Interviewer: The target is a glyoxalase/fosfomycin resistance/dioxygenase domain-containing protein from the Rhizobium/Agrobacterium group: MKTDFILPVESRAESAVFYMAMFGALPLELSPSYAVVLMNDALKLGLARRSRAHAIASMRDVELPIRVAGREGVDALHDEWRRKGVTILQEPVSSETDYTFTCADPDGHRLRVSTQEAA

The starting nanobody, numbered sequentially, is: ELQLVESGGGLVQAGGSLTVSCAASGSGFSINAMGWSRQAPGKERELVAEIKNNGIINYADTVKGRFTISRDNAKNTLYLQMNSLKPEDTAMYYCAALVILHRTGRPVLYWGQGTQVTVSG

Here is the predicted structure of the unmutated complex.
Amino acid sequence: MKTDFILPVESRAESAVFYMAMFGALPLELSPSYAVVLMNDALKLGLARRSRAHAIASMRDVELPIRVAGREGVDALHDEWRRKGVTILQEPVSSETDYTFTCADPDGHRLRVSTQEAA
Amino acid sequence: ELQLVESGGGLVQAGGSLTVSCAASGSGFSINAMGWSRQAPGKERELVAEIKNNGIINYADTVKGRFTISRDNAKNTLYLQMNSLKPEDTAMYYCAALVILHRTGRPVLYWGQGTQVTVSG
């Protein structure tokens, strides 16, 4: 199966459960050696096992983008994911072009949830 | 606990149609998604179709236009209508559900026992 992005993770099982729970989606592919999950009904995310140190280092400057409709969509995901115990790194905030918050997955990978605002 | 029981599998000629069903029962959880995955001998289990609790439906590219997933919430039953069947569709078809347990708030993925679909010709 083709993937759009391969995410380095310490535990494929833990990360698969995290992404499935966050997006309410079943795994696209599941085997003893890897998993493919669908992020935000669009991105095919492959989960590749790496040491924790490698997983952190390789993604230090990268954020996974999650686009949603409107400010209400951003706030709804923020509230839902906070209730589910997701680590929030940045509370929702407006910039010149976006309304966004940032959170972390089990390996500390950054997820940026945003909507484009009119100028 | 959630229990998933599939039925409706069988032998069908290429070009034919078949509907498989999955009856869901149990309490103490909220269902986030339900769907069908299939596994042919020597291959990985792959998602065929899913319905999320927000109403979004996804299909594998290999079945788009031929298969239709639906759910009867009153009967708590999931269906997969398979049309224009090909020998490549031969597999064990598993019902799956991603749930959130009320007691713990934790996500759990449940599988049925599977129903065999065999397409000859």
């Amino acid at each position: 199966m083709k993937t759009d992005f391969i995410l380095p993770v310490e535990s494929r099982a833990e990360s698969a459960v995290f992404y499935m729970a966050m997006f309410g989606a079943l795994p696209l592919e599941l085997s003893p050696s890897y998993a493919v999950v669908l992020m935000n009904d669009a991105l095919k995310l492959g989960l590749a096992r790496r040491s924790r140190a490698h997983a952190i280092a390789s993604m230090r400057d990268v954020e996974l983008p999650i686009r949603v409709a409107g400010r209400e969509g951003v706030d709804a995901l923020h509230d839902e994911w906070r209730r589910k115990g997701v680590t929030i790194l940045q509370e929702p905030v407006s910039s010149e072009t976006d309304y966004t918050f940032t959170c972390a997955d089990p390996d500390g990978h950054r997820l940026r949830v945003s909507t484009q605002e009119a100028a | 606990e959630l229990q998933l029981v599939e039925s409706g599998g069988g032998l069908v000629q290429a070009g034919g149609s078949l509907t498989v069903s999955c009856a869901a029962s149990g309490s103490g959880f909220s269902i986030n998604a339900m769907g069908w995955s299939r596994q042919a001998p020597g291959k990985e289990r792959e998602l065929v179709a899913e319905i999320k609790n927000n109403g979004i439906i996804n299909y594998a590219d290999t079945v788009k236009g031929r298969f239709t997933i639906s759910r009867d919430n009153a009967k708590n039953t999931l269906y997969l209508q398979m049309n224009s069947l090909k020998p490549e569709d031969t597999a064990m078809y598993y019902c799956a559900a991603l749930v959130i347990l009320h007691r713990t708030g934790r996500p759990v993925l449940y599988w049925g026992q599977g129903t065999q679909v065999t397409v000859s010709g």

Designer: Every structure and binding effect here is computed rather than measured.

Interviewer: Before I order the binder with Lys52Ser+Ile56Asn, do these mutations hurt binding?

Designer: Yes, predicted binding suffers. In CDR2, Lys52 forms a salt bridge with target Asp41 and a hydrogen bond to the target's Phe23 backbone, while Ile56 only grazes Asp41. The candidate has no reliable placement, probably because serine lacks lysine's charge and reach.

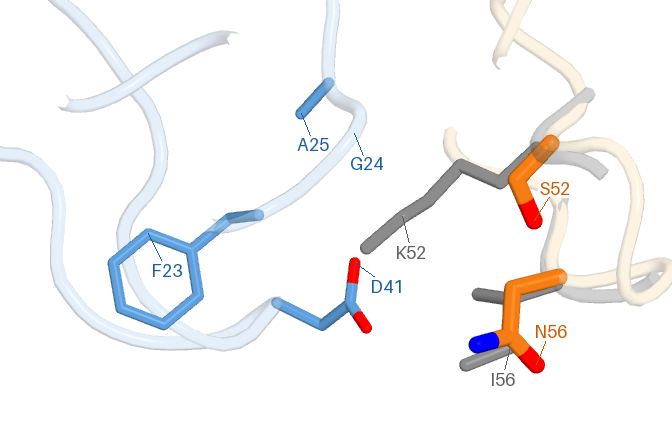
Lys52Ser+Ile56Asn is overlaid on the reference pose, with old side chains gray, new ones orange, and target residues including Phe23 and Asp41 blue. Dashes in these pictures mark polar contacts in a single prediction; the text follows the consensus of the predictions, so the two can differ.

Interviewer: After Lys52Tyr+Pro107Phe, does the binder attach better?

Designer: No, it is predicted to attach less well, and its position is uncertain. Tyrosine cannot keep the salt bridge to target Asp41. Replacing Pro107, which rests on target Val17 and Ala21, may also matter.

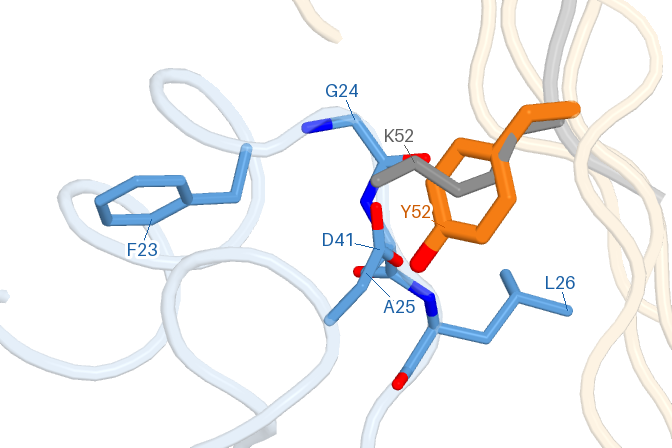
Lys52Tyr is overlaid on the reference pose near target Phe23, Gly24 and Asp41.

Interviewer: Is Met34Leu+Leu98Phe a stronger binder than the reference?

Designer: No, weaker in the prediction. Binder Met34 brushes target Leu26, and Leu98 in CDR3 sits against target Met20 and Gly24. A ring might crowd that spot, though no dependable structure shows it.

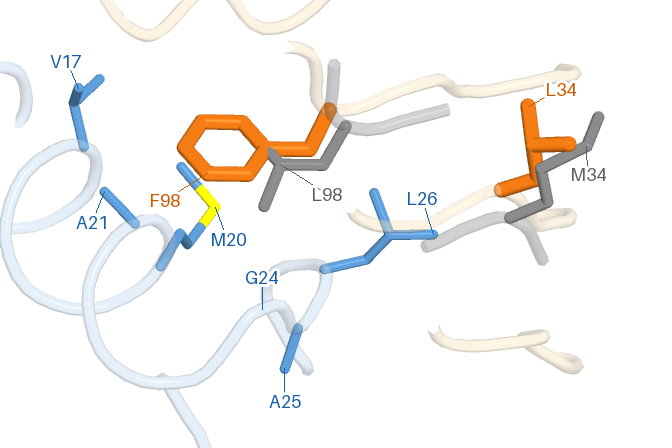
Met34Leu+Leu98Phe is shown with target Met20, Gly24 and Leu26.

Interviewer: Can Met34Ile+Pro107Phe out-bind the reference?

Designer: Yes, by a large predicted margin, and it becomes the reference. Phe107 keeps target Ala21 and trades Val17 for Lys84, whose long aliphatic stem may suit a ring. Ile34 still only skims target Leu26.

Elsewhere, binder Ala33 gains target Ala25, and binder Asn53 forms a backbone hydrogen bond with target Gly24. Some contacts go, including Lys52's bond to target Phe23. Neither mutation can take the credit alone.

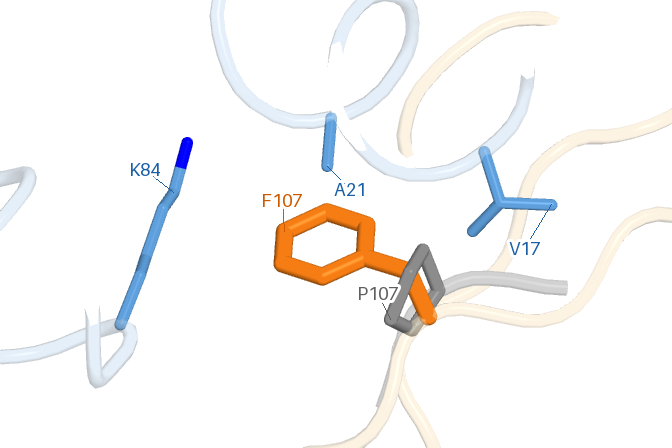
Pro107Phe is shown with target Val17, Ala21 and Lys84.

Interviewer: Does Leu98Met+Leu109Ile favor or disfavor binding?

Designer: It strongly disfavors predicted binding, leaving no trustworthy arrangement. Both binder leucines lie against target Met20, and Leu109 also meets target Pro27. The replacements remain hydrophobic, which suggests shape matters here.

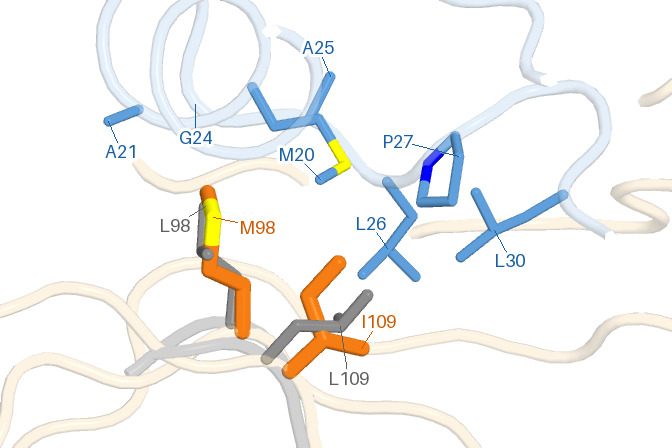
Leu98Met+Leu109Ile appears beside target Met20 and Pro27.

Interviewer: Is Ala33Ile+Glu50Arg expected to keep, gain or lose binding?

Designer: It is likely to lose a great deal. Binder Ala33 touches target Ala25 and Leu26, while Glu50 hydrogen-bonds to that leucine's backbone. Arginine cannot stand in as an acceptor, and isoleucine adds bulk nearby. Without a settled pose, either could be responsible.

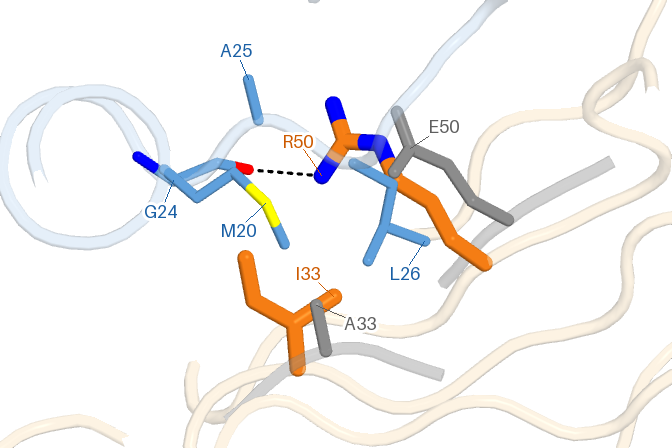
Ala33Ile+Glu50Arg appears beside target Ala25 and Leu26.

Interviewer: Before Ile100Arg goes on the order sheet, does it hurt binding?

Designer: No, it actually helps in the prediction, and it is carried forward. Ile100 in CDR3 has no consistent contact, whereas arginine hydrogen-bonds to the backbone of Arg83 in a target helix. Its length and donor groups plausibly supply what isoleucine cannot.

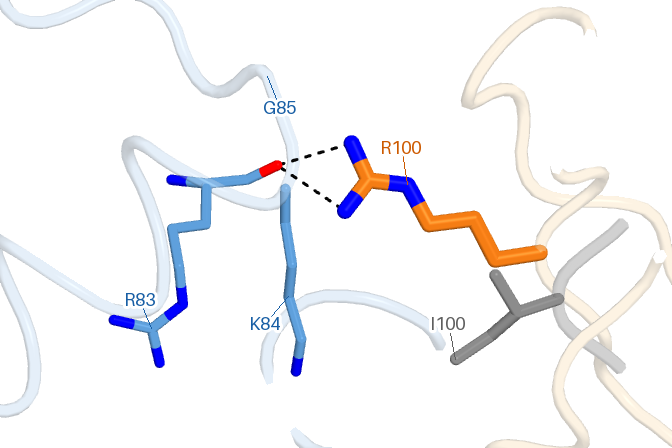
Ile100Arg is shown with target Arg83, Lys84 and Gly85.

Interviewer: Does the binder attach better after Asn32Leu+Phe107Lys?

Designer: No, modelled attachment is far poorer, with no clear placement. Binder Asn32 is marginal to the interface, but Phe107 leans on target Ala21 and Lys84. Lysine removes the ring and may bring like charges together.

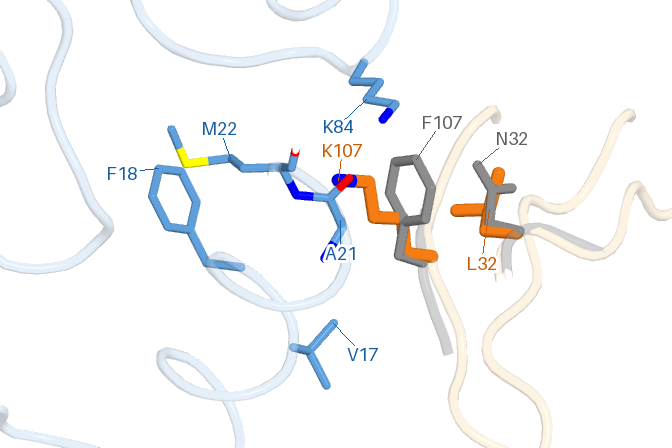
Asn32Leu+Phe107Lys is overlaid on the reference pose near target Ala21 and Lys84.

Interviewer: Is Ala33Val+Ala97Tyr stronger than the reference?

Designer: Yes, it is predicted to be stronger, and both mutations stay. Val33 in CDR1 keeps target Ala25 and Leu26 and adds Gly24, perhaps fitting this loop more fully. Binder Ala96 regains target Leu26, although Asn53 loses its backbone bond and Lys52 leaves target Ala25. Ala97 grazes target Leu26 and Tyr97 has no lasting contact, so the contacts don't explain any contribution from tyrosine.

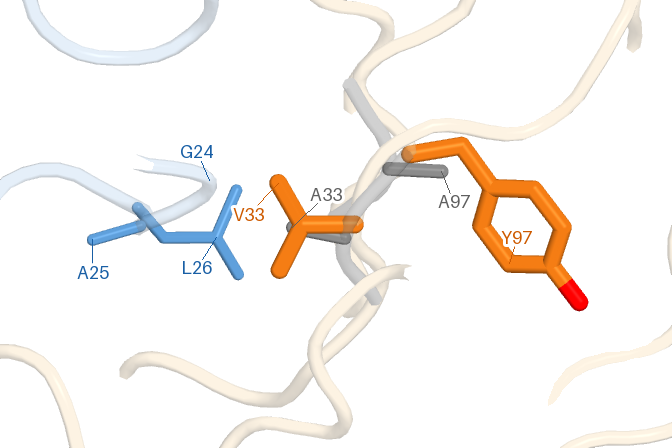
Ala33Val+Ala97Tyr is shown with target Gly24, Ala25 and Leu26.

Interviewer: Can Arg100Ile out-bind this reference?

Designer: No, it falls far short in the prediction. Isoleucine gives up the hydrogen bond to target Arg83 and the packing arginine now has against target Lys84. Binder Leu98 also loses target Ala21. This lone reversal supports arginine's importance.

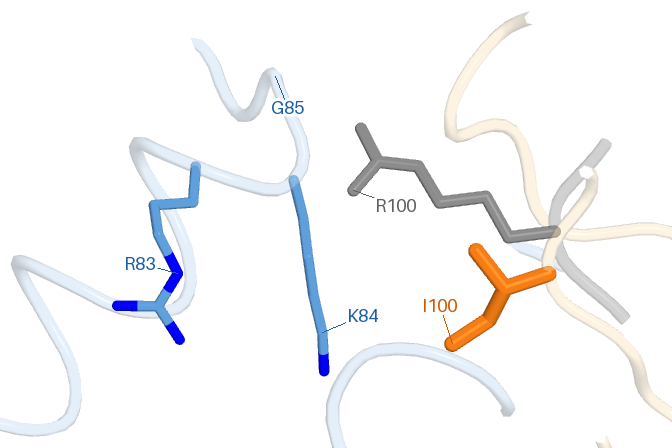
Arg100Ile appears beside target Arg83, Lys84 and Gly85.

Interviewer: Does Ala96Leu favor or disfavor binding?

Designer: It sharply disfavors computed binding, and no convincing complex forms. The methyl group of binder Ala96 already meets target Leu26, so there is probably no room for leucine.

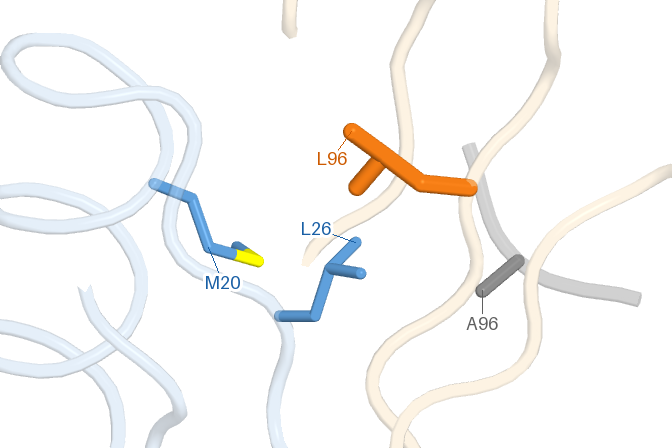
Ala96Leu is shown with target Met20 and Leu26.

Interviewer: Should I expect Val33Ile+Leu98Met to keep, gain or lose binding?

Designer: Expect a large loss. Ile33 touches the same target loop residues as valine. Met98 keeps target Met20 but loses Ala21, and binder Arg100 comes away from target Lys84. Poorer CDR3 packing is plausible, though the extra bulk at 33 could contribute.

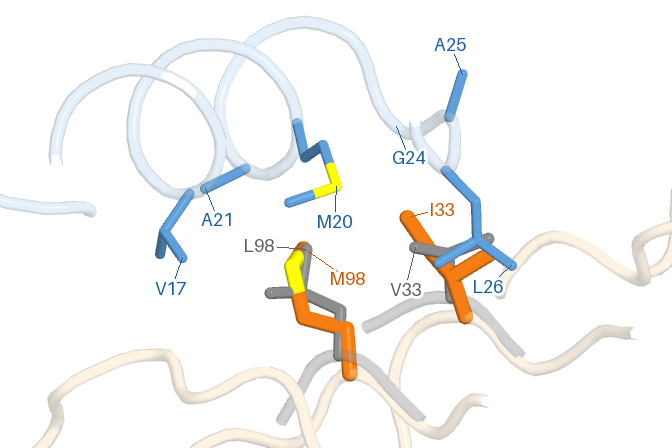
Val33Ile+Leu98Met appears with target Met20, Ala21 and Gly24 through Leu26.

Interviewer: Before I order Asn32Leu+Leu109Phe, does it hurt binding?

Designer: Yes, predicted binding suffers despite added packing. Leu32 settles against target Ala21, which asparagine only brushes, and Phe109 adds target Leu26 to Met20 and Pro27. However, binder Lys52 loses its salt bridge with target Asp41, which may outweigh those gains.

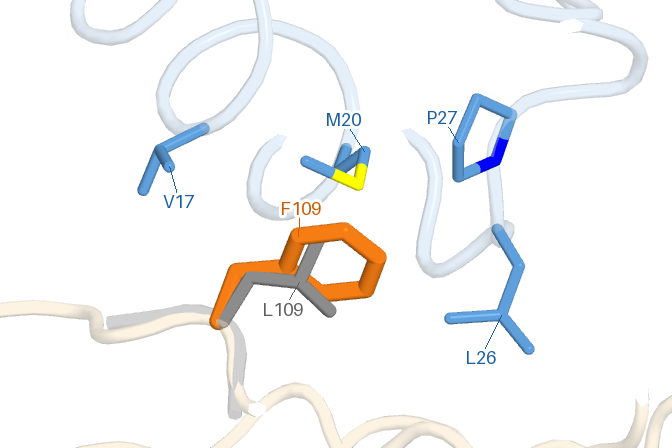
Leu109Phe is shown with target Met20, Leu26 and Pro27.

Interviewer: After Ile34Met+Glu50Trp, is attachment better than before?

Designer: No, it is predicted to be much worse, with the pose unresolved. Tryptophan puts a bulky ring where Glu50 meets target Ala25 and bonds to the Leu26 backbone. Binder Ile34 hardly reaches the target, but reverting it may also cost something.

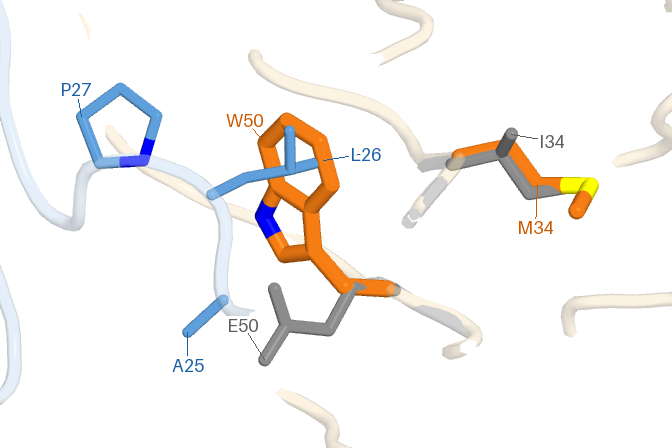
Ile34Met+Glu50Trp is overlaid on the reference pose near target Ala25, Leu26 and Pro27.

Interviewer: Is Ala96Phe+Phe107Tyr stronger than the reference?

Designer: No, far weaker by prediction, with no reliable docking. Like leucine, phenylalanine probably overfills position 96 beside target Leu26. That obscures any effect of Tyr107's hydroxyl near target Ala21 and Lys84.

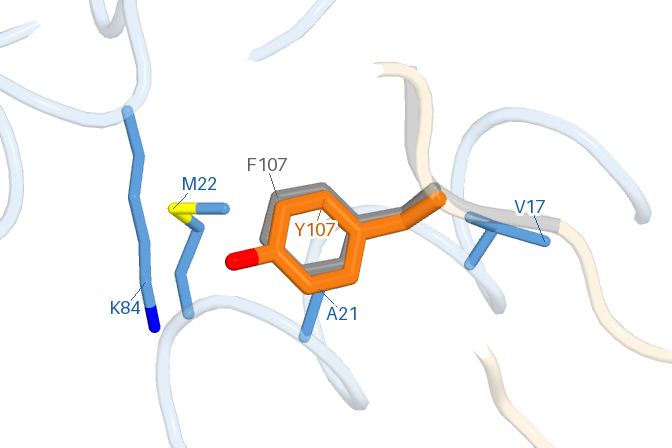
Phe107Tyr appears beside target Ala21 and Lys84.

Interviewer: Can Gly35Ile+Lys52Tyr out-bind the reference?

Designer: No, its predicted binding falls far short, and its placement is unclear. Binder Gly35 just reaches target Leu26, so isoleucine may crowd it. Tyr52 again removes the charge that pairs with target Asp41.

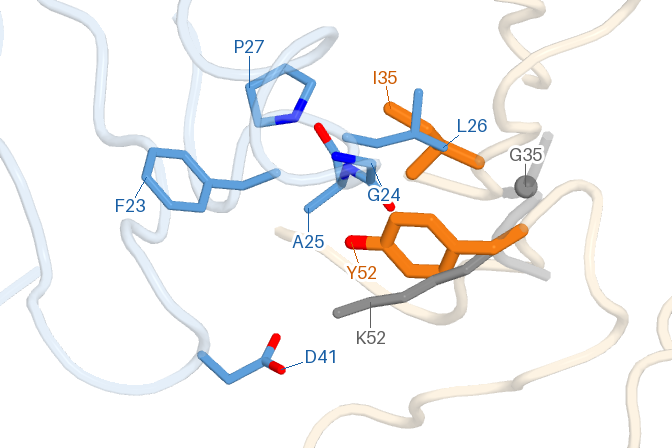
Gly35Ile+Lys52Tyr is overlaid on the reference pose near target Leu26 and Asp41.

Interviewer: Does Asn32Ser+Leu98Ile favor or disfavor binding?

Designer: It heavily disfavors modelled binding. Binder Asn32 makes only glancing contacts, while Leu98 nestles against target Met20 and Ala21. Isoleucine branches nearer the backbone and may fit that helix poorly, but no firm structure confirms this.

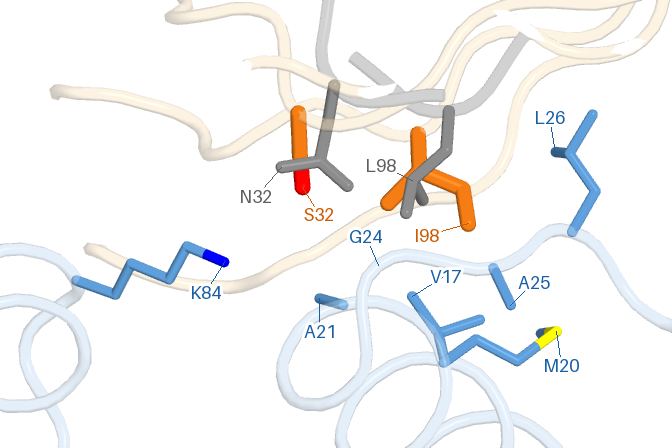
Asn32Ser+Leu98Ile is shown with target Met20, Ala21, Gly24 and Lys84.

Interviewer: Which candidate is best overall?

Designer: The one carrying Ala33Val+Met34Ile+Ala97Tyr+Ile100Arg+Pro107Phe, which ranks far above the start and has a confidently predicted interface: ELQLVESGGGLVQAGGSLTVSCAASGSGFSINVIGWSRQAPGKERELVAEIKNNGIINYADTVKGRFTISRDNAKNTLYLQMNSLKPEDTAMYYCAYLVRLHRTGRFVLYWGQGTQVTVSG

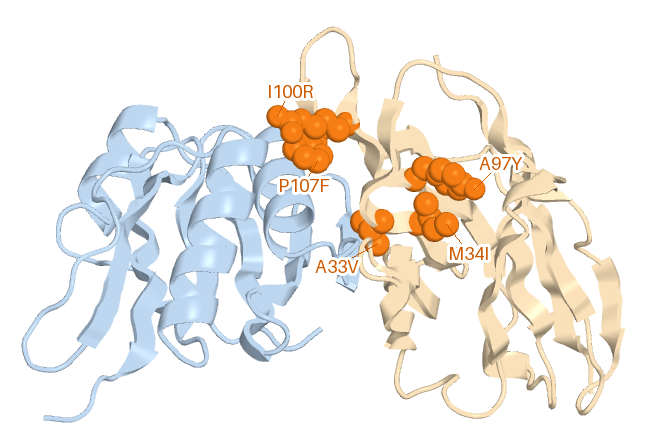
The final complex shows the target in pale blue and the binder in pale orange, with side chains that differ from the start as orange spheres.

Interviewer: What does this target want from a binder?

Designer: The predictions favor a close fit around the target's Gly24 to Leu26 loop: a compact valine at binder position 33, a small alanine at 96, and Glu50 to accept a backbone hydrogen bond. Binder Lys52 supplies the positive charge for target Asp41.

In CDR3, they favor leucines at 98 and 109 against target Met20, a ring at 107 against target Ala21 and Lys84, and arginine at 100 reaching the target's Arg83 backbone. The framework, unchanged throughout, also takes part. Binder Arg45 and Leu47 pair backbone to backbone with target Leu30 and Leu28, Glu44 bonds to target Ser31, and Trp111 rests on target Leu30.

They disfavor bulk at binder position 96, replacing Glu50, Lys52 or Arg100, lysine at 107, and even conservative swaps of Leu98. Only positions 96 and 100 are changed alone, so the other preferences are less certain.